Side-chain swaps in a minibinder against Cas6

The target is a bacterial CRISPR associated protein Cas6 C-terminal domain-containing protein.

Target sequence: MHRIRISLPKRQYARYRHLDLLHDALINAWTAAGADAAQVLGKNAAPWTFATLGGRRGNEGWVHTLVVSTSDSVLAGFLARFDPVDIRQARAVTAEMVDFSAAEIIPEPNPVPPLEGVMGVLLLSPLVISQRQGGQRVWYQQLGTFDLSAAVNARLSRIAGRRVGLHVEPDSLYLRANPKHSVLVSLKRMENGRHAFVIGMSAPLVLAGTEEDLQLAWYAGIGEKTRNGFGCLGLLERGVGR

Starting binder sequence: MTFEELYKEAVELAREEKYDVFRLRVFLRGFLSGNGDDLFENGPYDFDDEDYEKIMKRIEKVIKEYSEE

In silico complex, binder last:
Amino acid sequence: MHRIRISLPKRQYARYRHLDLLHDALINAWTAAGADAAQVLGKNAAPWTFATLGGRRGNEGWVHTLVVSTSDSVLAGFLARFDPVDIRQARAVTAEMVDFSAAEIIPEPNPVPPLEGVMGVLLLSPLVISQRQGGQRVWYQQLGTFDLSAAVNARLSRIAGRRVGLHVEPDSLYLRANPKHSVLVSLKRMENGRHAFVIGMSAPLVLAGTEEDLQLAWYAGIGEKTRNGFGCLGLLERGVGR
Amino acid sequence: MTFEELYKEAVELAREEKYDVFRLRVFLRGFLSGNGDDLFENGPYDFDDEDYEKIMKRIEKVIKEYSEE
Repeated sequence: MHRIRISLPKRQYARYRHLDLLHDALINAWTAAGADAAQVLGKNAAPWTFATLGGRRGNEGWVHTLVVSTSDSVLAGFLARFDPVDIRQARAVTAEMVDFSAAEIIPEPNPVPPLEGVMGVLLLSPLVISQRQGGQRVWYQQLGTFDLSAAVNARLSRIAGRRVGLHVEPDSLYLRANPKHSVLVSLKRMENGRHAFVIGMSAPLVLAGTEEDLQLAWYAGIGEKTRNGFGCLGLLERGVGR
Repeated sequence: MTFEELYKEAVELAREEKYDVFRLRVFLRGFLSGNGDDLFENGPYDFDDEDYEKIMKRIEKVIKEYSEE
């Protein structure tokens, strides 16, 4: 298990429109650190997640810090060898570029209690959960309308190859204050000029369970599409913006 | 709305819901980092690093006062 912060110098940020630009910059860093593409990319890749700390305005985002996390021991070794000069990507078609070569990389300590416990966490990147309705994939958009613990535990149990039994509860006062807490994320620009979107949810959560289950959630991320930059958990950290 | 007015309203909501200190901390951290616009007309705050520590200290002061009432 390993988790890092990749922070640009004070008052610097990278601009992006589509989350896949940042994803692909991280893939470059993974492969430069020695990972095969199959280990980090695609449905059979090892579990990892990331978050972009910064803000968005309309269809443009800015990021001053990337958080990258993995529960996989092999990926943890590669993640520990990330070099800022490899965290970069450019898209000629869209004239987009990100470059974290000036960043400082700081490993994060394990915040999980050593015994069964309770953690208050933030979603540093939106939580994505889907279901099929009438043969069609439907994104959940409203916390408190479905069994969140069951949905989170289903993926984590598949990753662990065992039953994961977390209690996962959104903060009810936050939901009352923010009845519209869904987030539309532009993932990538399609070849036909259309955009691929994902709908996630954002709220503070309370997690309760064993140390092993809490560590798995923290390092692997929760929900779906974690490797695309969703479901990354955090504590009260610097640079958590809009 | 001022920052102090925002905190006052958040605490009032937490008292209505009978939050303990743990839940209040989770709510305040999420509220400040997220998009609580529907309840407060000022929108979410975007803080730089120097202000972040001041805000965190203020949150803990609010929590201490909450627990003493």

Every structure and binding outcome here is a computed prediction, with no laboratory measurement behind it.

What does R29I do in the binder's second helix?

Result: Predicted affinity is much higher, and this design becomes the baseline on which further swaps are made. Both side chains rest against target Leu236, a nonpolar neighbor that probably suits isoleucine better than charged arginine. Binder Phe31, Ser33 and Asn35 also gain contacts with target Ala177, Leu122 and Asn178 respectively, while binder Glu16 loses its salt bridge to target Arg176.

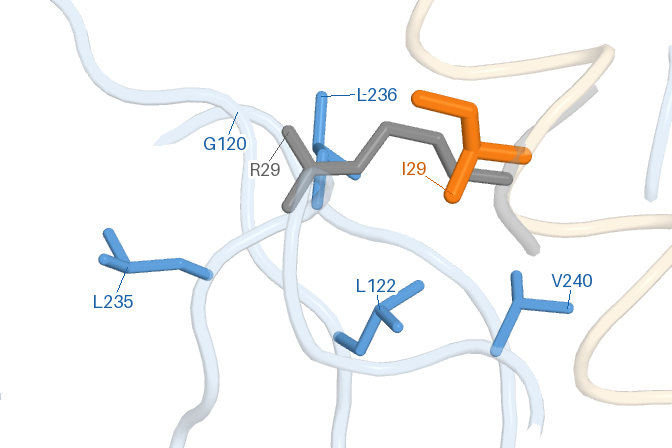
R29I, with the old side chain gray, the new one orange, and target residues including Leu122 and Leu236 blue. These views use one predicted model apiece and draw its polar contacts as dashes; the text goes by what most predictions agree on, which may be fewer bonds.

How does V26I, a turn earlier, compare?

Result: It lowers predicted affinity sharply. Binder Val26 sits against target Pro204, Val206 and Leu236; isoleucine trades Val206 for Gly120 and Asp171. Binder Phe22 meanwhile loses target Met119 and Gly120, suggesting that even one extra carbon disturbs a close fit.

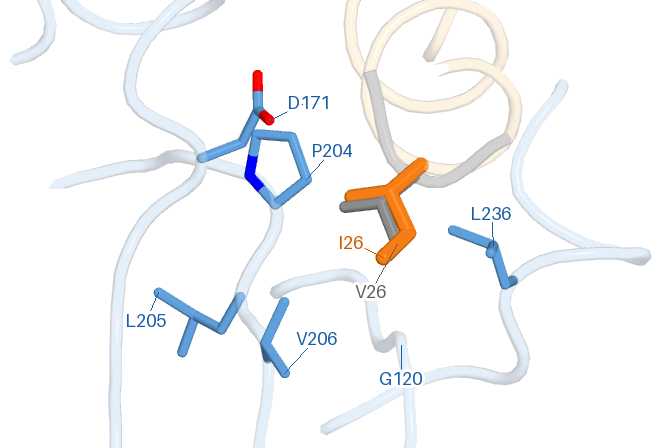
V26I among target Gly120, Asp171, Pro204, Val206 and Leu236.

What about R23I, in the same helix?

Result: Predicted affinity is far lower. Binder Arg23 forms a salt bridge with target Glu169, which isoleucine cannot supply. That loss may contribute, but this design cannot be placed reliably on the target, so its contacts are unknown.

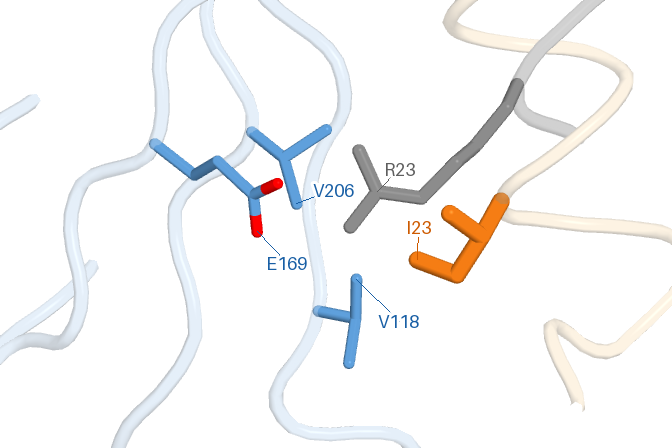
R23I near target Val118, Glu169 and Val206.

What happens with A14W+Y19R, in the first helix and the following loop?

Result: The pair has lower predicted affinity. Binder position 14 only grazes target Leu173 with either side chain. Binder Tyr19 hydrogen-bonds to target Asp171, Ser172 and the Leu173 backbone; arginine stays against Leu173 but exchanges those bonds for a salt bridge to Asp171. That may be a poor trade, though neither swap is tested alone.

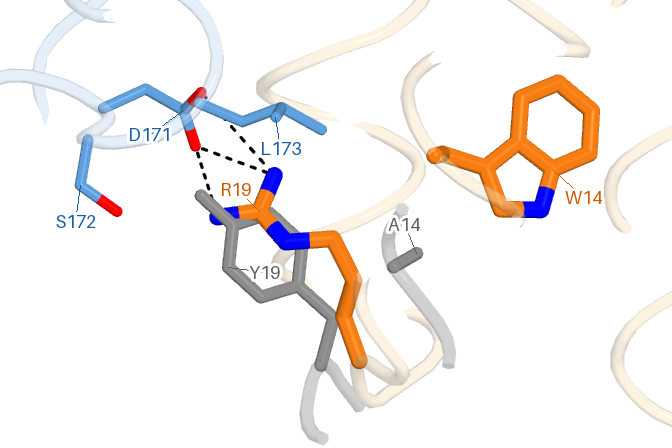
A14W+Y19R beside target Asp171, Ser172 and Leu173.

How does S33A, late in the second helix, fare?

Result: Predicted affinity is higher, and the swap joins R29I in the baseline. Alanine lies against target Leu122 as serine did, with no contact changes elsewhere. Removing a hydroxyl beside a leucine plausibly helps, as may alanine's preference for helices.

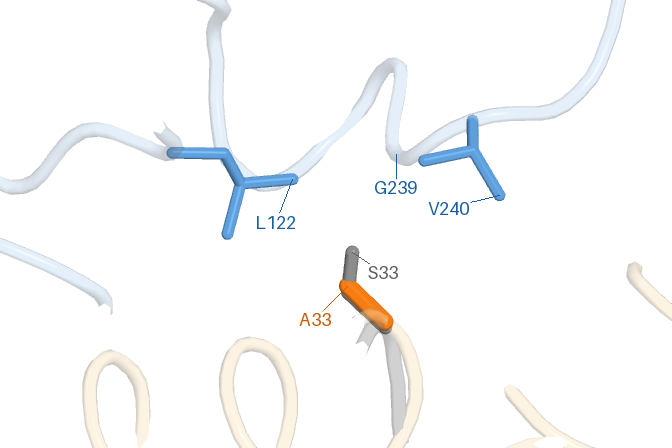
S33A with target Leu122, Gly239 and Val240.

What does Y19N do in the loop after the first helix?

Result: Much lower affinity is predicted, and no dependable bound arrangement emerges. Asparagine can form hydrogen bonds, but it probably lacks the reach and ring surface that let binder Tyr19 both bond to and lean on target Asp171 and Leu173.

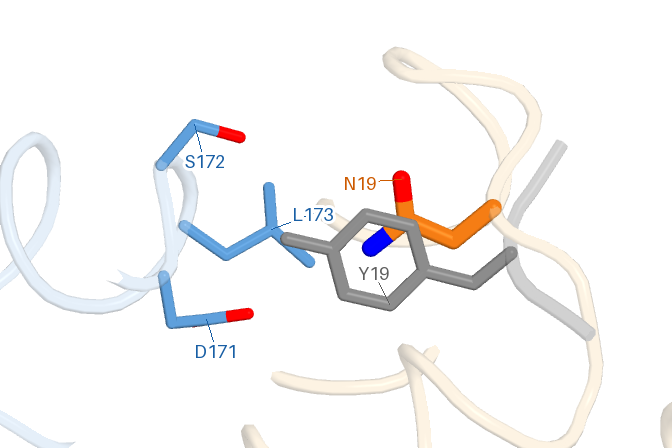
Y19N near target Asp171, Ser172 and Leu173.

And the two loop swaps Y19M+Y45M?

Result: Predicted affinity falls far below the baseline's. Methionine lacks the hydroxyl of binder Tyr19 and the ring that binder Tyr45 sets against target Arg57 and Trp62. Either loss could matter, but the new complex is too uncertain to say which.

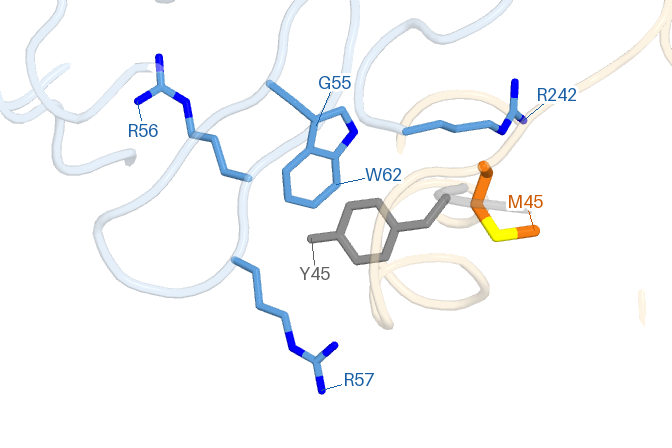
Y45M with target residues including Arg57 and Trp62.

What follows from E17I in the first helix?

Result: Predicted affinity is about unchanged, and the baseline keeps Glu17. Isoleucine preserves the contact with target Leu173 but gives up the salt bridge to target Arg176, which binder Leu13 now touches. The bridge seems dispensable, or else the new packing offsets its loss.

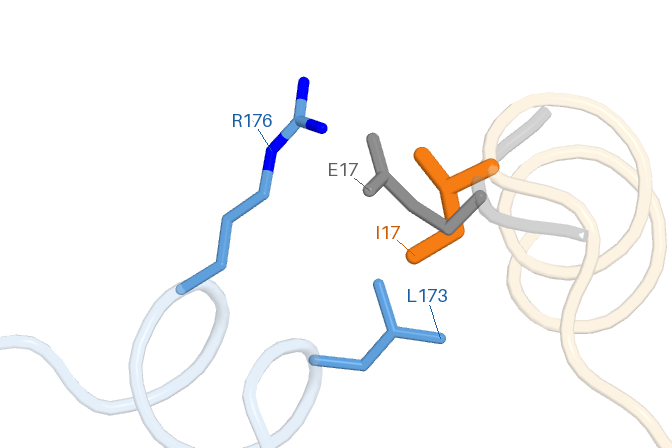
E17I beside target Leu173 and Arg176.

What does reversing a charge with R23E do?

Result: This design is lower in predicted affinity. The salt bridge to target Glu169 disappears, and the glutamate merely brushes target Asp171. Together with R23I, this suggests that the acidic patch prefers a positive partner. The contacts do not settle why glutamate costs less than isoleucine.

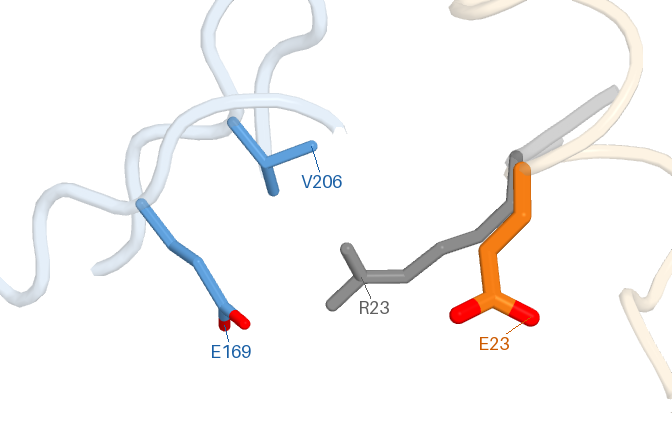
R23E near target Glu169 and Val206.

How about G34M, at the end of the second helix?

Result: Predicted affinity is lower. Methionine settles against target Tyr174, which glycine hardly reaches, while binder Asp48 loses its salt bridge to target Arg11. The local contacts do not explain the decline; glycine may allow a backbone shape useful for ending the helix.

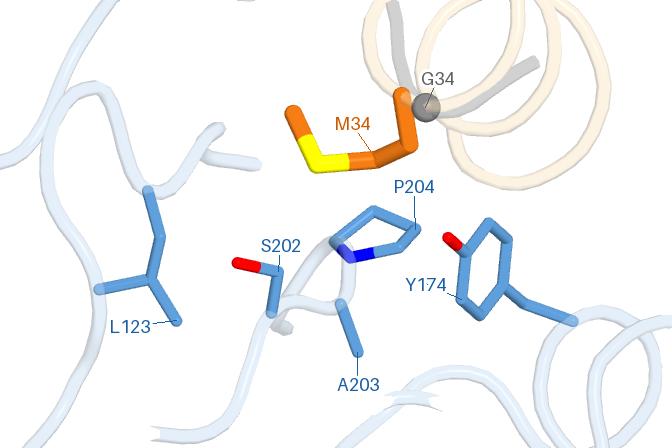
G34M with target residues including Tyr174 and Pro204.

What happens when F31P changes the second helix?

Result: The swap brings much lower predicted affinity and leaves the binder's placement unresolved. It removes the ring that meets target Ala177. Proline also lacks the backbone hydrogen-bond donor a helix needs, so it probably distorts this central part of the interface.

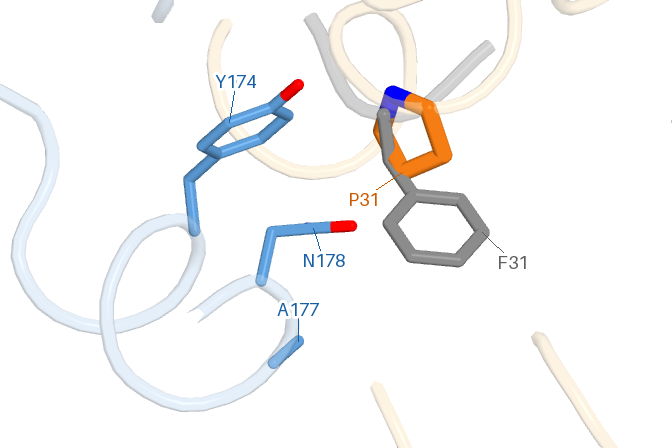
F31P beside target Tyr174, Ala177 and Asn178.

How does N35Q+Y52S, in the second and third helices, compare?

Result: Affinity is predicted to be lower. Binder Asn35 hydrogen-bonds to target Asn178, whereas the longer glutamine only skims it. Binder Tyr52 rests on target Gly239, whereas the small serine makes just glancing contacts nearby. Either loosened contact could be responsible.

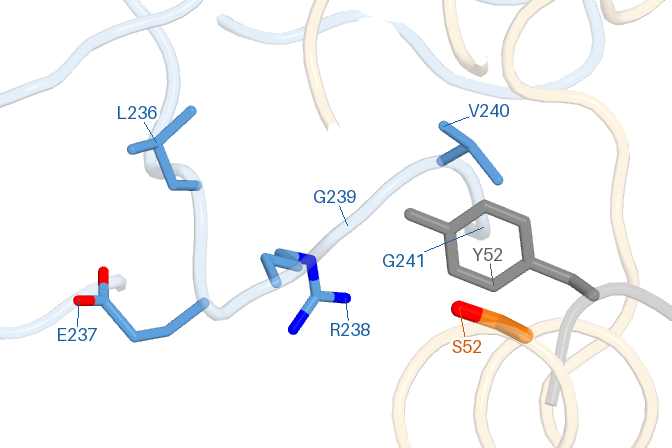
Y52S alongside target Leu236 through Gly241.

What comes of I29Y+F31L, both in the second helix?

Result: Predicted affinity is higher, and both swaps enter the baseline. Binder Tyr29 retains isoleucine's contact with target Leu236 and extends to Glu237. Binder Leu31 meets target Tyr174, where phenylalanine met Ala177. Elsewhere, binder Leu32 gains target Val240 and binder Val26 loses target Leu236. The rearranged packing may fit better, but neither swap can take the credit alone.

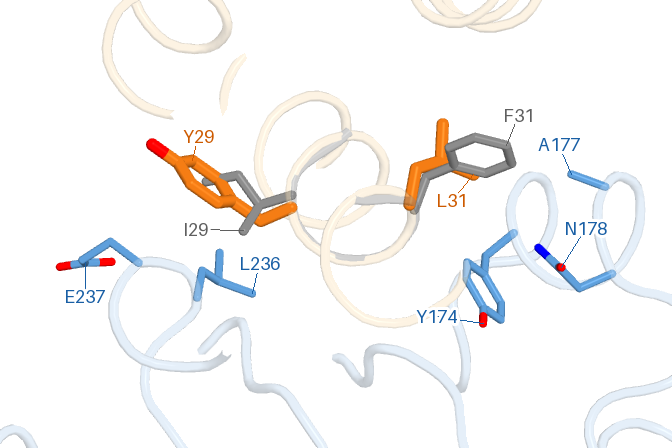
I29Y+F31L with target Tyr174, Ala177, Leu236 and Glu237.

What is the effect of R23E+L31E?

Result: The design has far lower predicted affinity, with no trustworthy bound structure. It removes binder Arg23, which pairs with target Glu169 and touches Val206, and puts a charge where binder Leu31 meets target Tyr174. R23E alone was unfavorable on the previous baseline, and a glutamate against the aromatic ring may add to the cost.

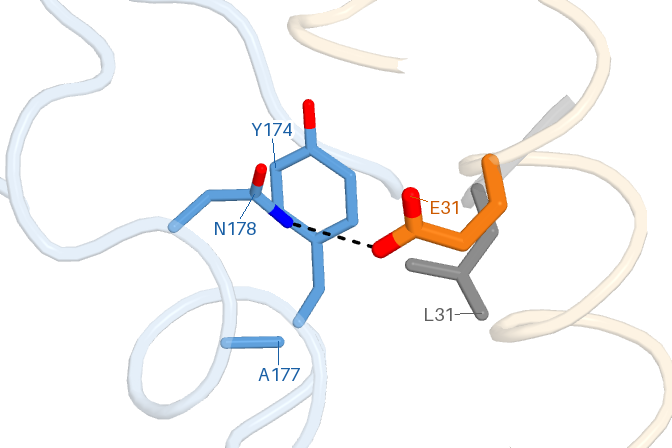
L31E near target Tyr174, Ala177 and Asn178.

What if G30F+G34W replaces two glycines in the second helix?

Result: Predicted affinity is much lower. Binder Gly30 lightly touches target Leu122, Tyr174 and Pro204, and binder Gly34 just reaches Tyr174. Large rings may keep the helix from approaching that surface, though there is no reliable placement to confirm a clash.

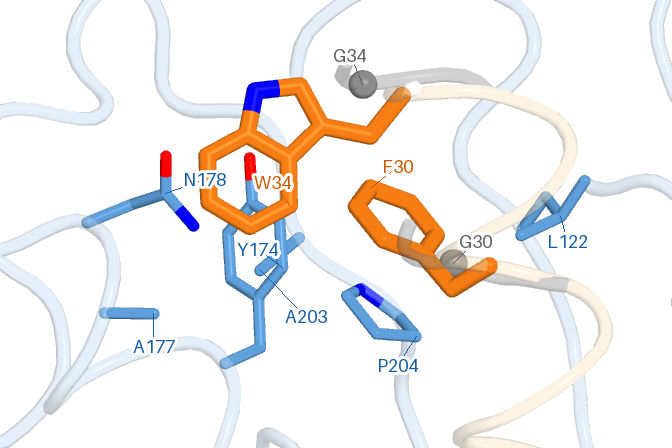
G30F+G34W among target residues including Leu122, Tyr174 and Pro204.

How does L13W+F27E, in the first and second helices, fare?

Result: Far lower affinity is predicted, and the new contacts cannot be assigned with confidence. Binder Leu13 and Phe27 both lie against target Leu173, with Phe27 also covering target Asp171 and Tyr174. Tryptophan may crowd this patch, while glutamate removes a ring and may repel Asp171.

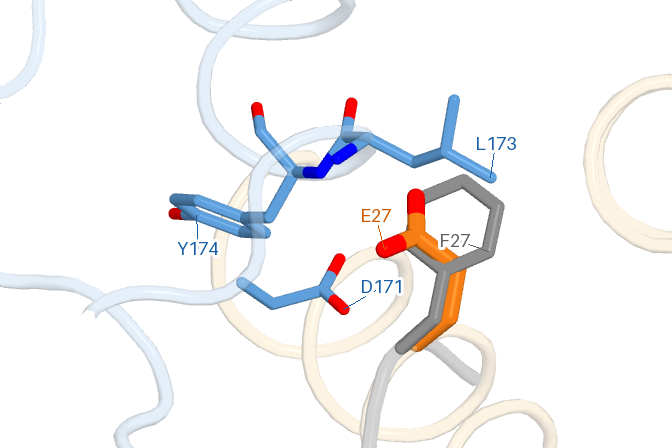
F27E laid onto the baseline's pose, beside target Asp171, Leu173 and Tyr174.

Which design is best overall?

It carries R29Y+F31L+S33A relative to the start, with much higher predicted affinity and a confidently modelled interface.

Final binder sequence: MTFEELYKEAVELAREEKYDVFRLRVFLYGLLAGNGDDLFENGPYDFDDEDYEKIMKRIEKVIKEYSEE

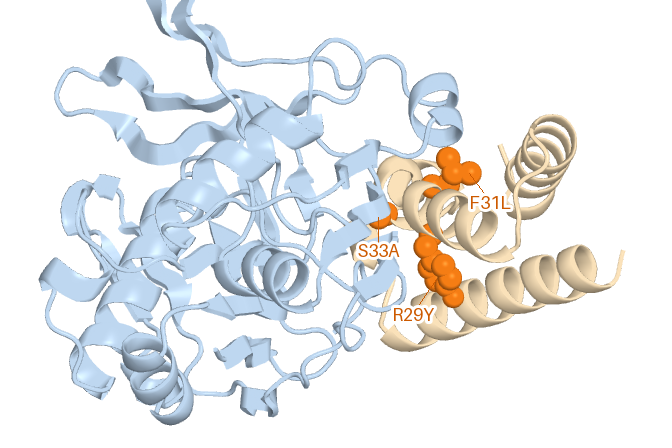
The whole final complex, with the target pale blue, the binder pale orange, and side chains that differ from the start as orange spheres.

What does this target want from a binder?

The predictions favor a largely nonpolar face on the second helix. Binder Phe22 covers target Val118 through Gly120, compact Val26 fits target Pro204 and Val206, and binder Phe27 and Leu31 meet target Tyr174. Single swaps support an uncharged, hydrophobic side chain at binder position 29 against target Leu236, and alanine at 33 against target Leu122. Binder Tyr29 and Leu31 are supported as a pair.

Around that face, the predictions favor binder Tyr19 for packing and hydrogen bonds along target Asp171 through Leu173, and positively charged binder Arg23 opposite target Glu169. Binder Asn35, Tyr45 and Tyr52 seem worth keeping, though they were changed only alongside other residues. Binder position 17 tolerates isoleucine in place of its charge.

The predictions argue against enlarging binder Val26 or Gly34, or putting proline at 31. On the less direct evidence of paired swaps, they also disfavor a bulky ring at binder position 30 and acidic side chains at 27 or 31.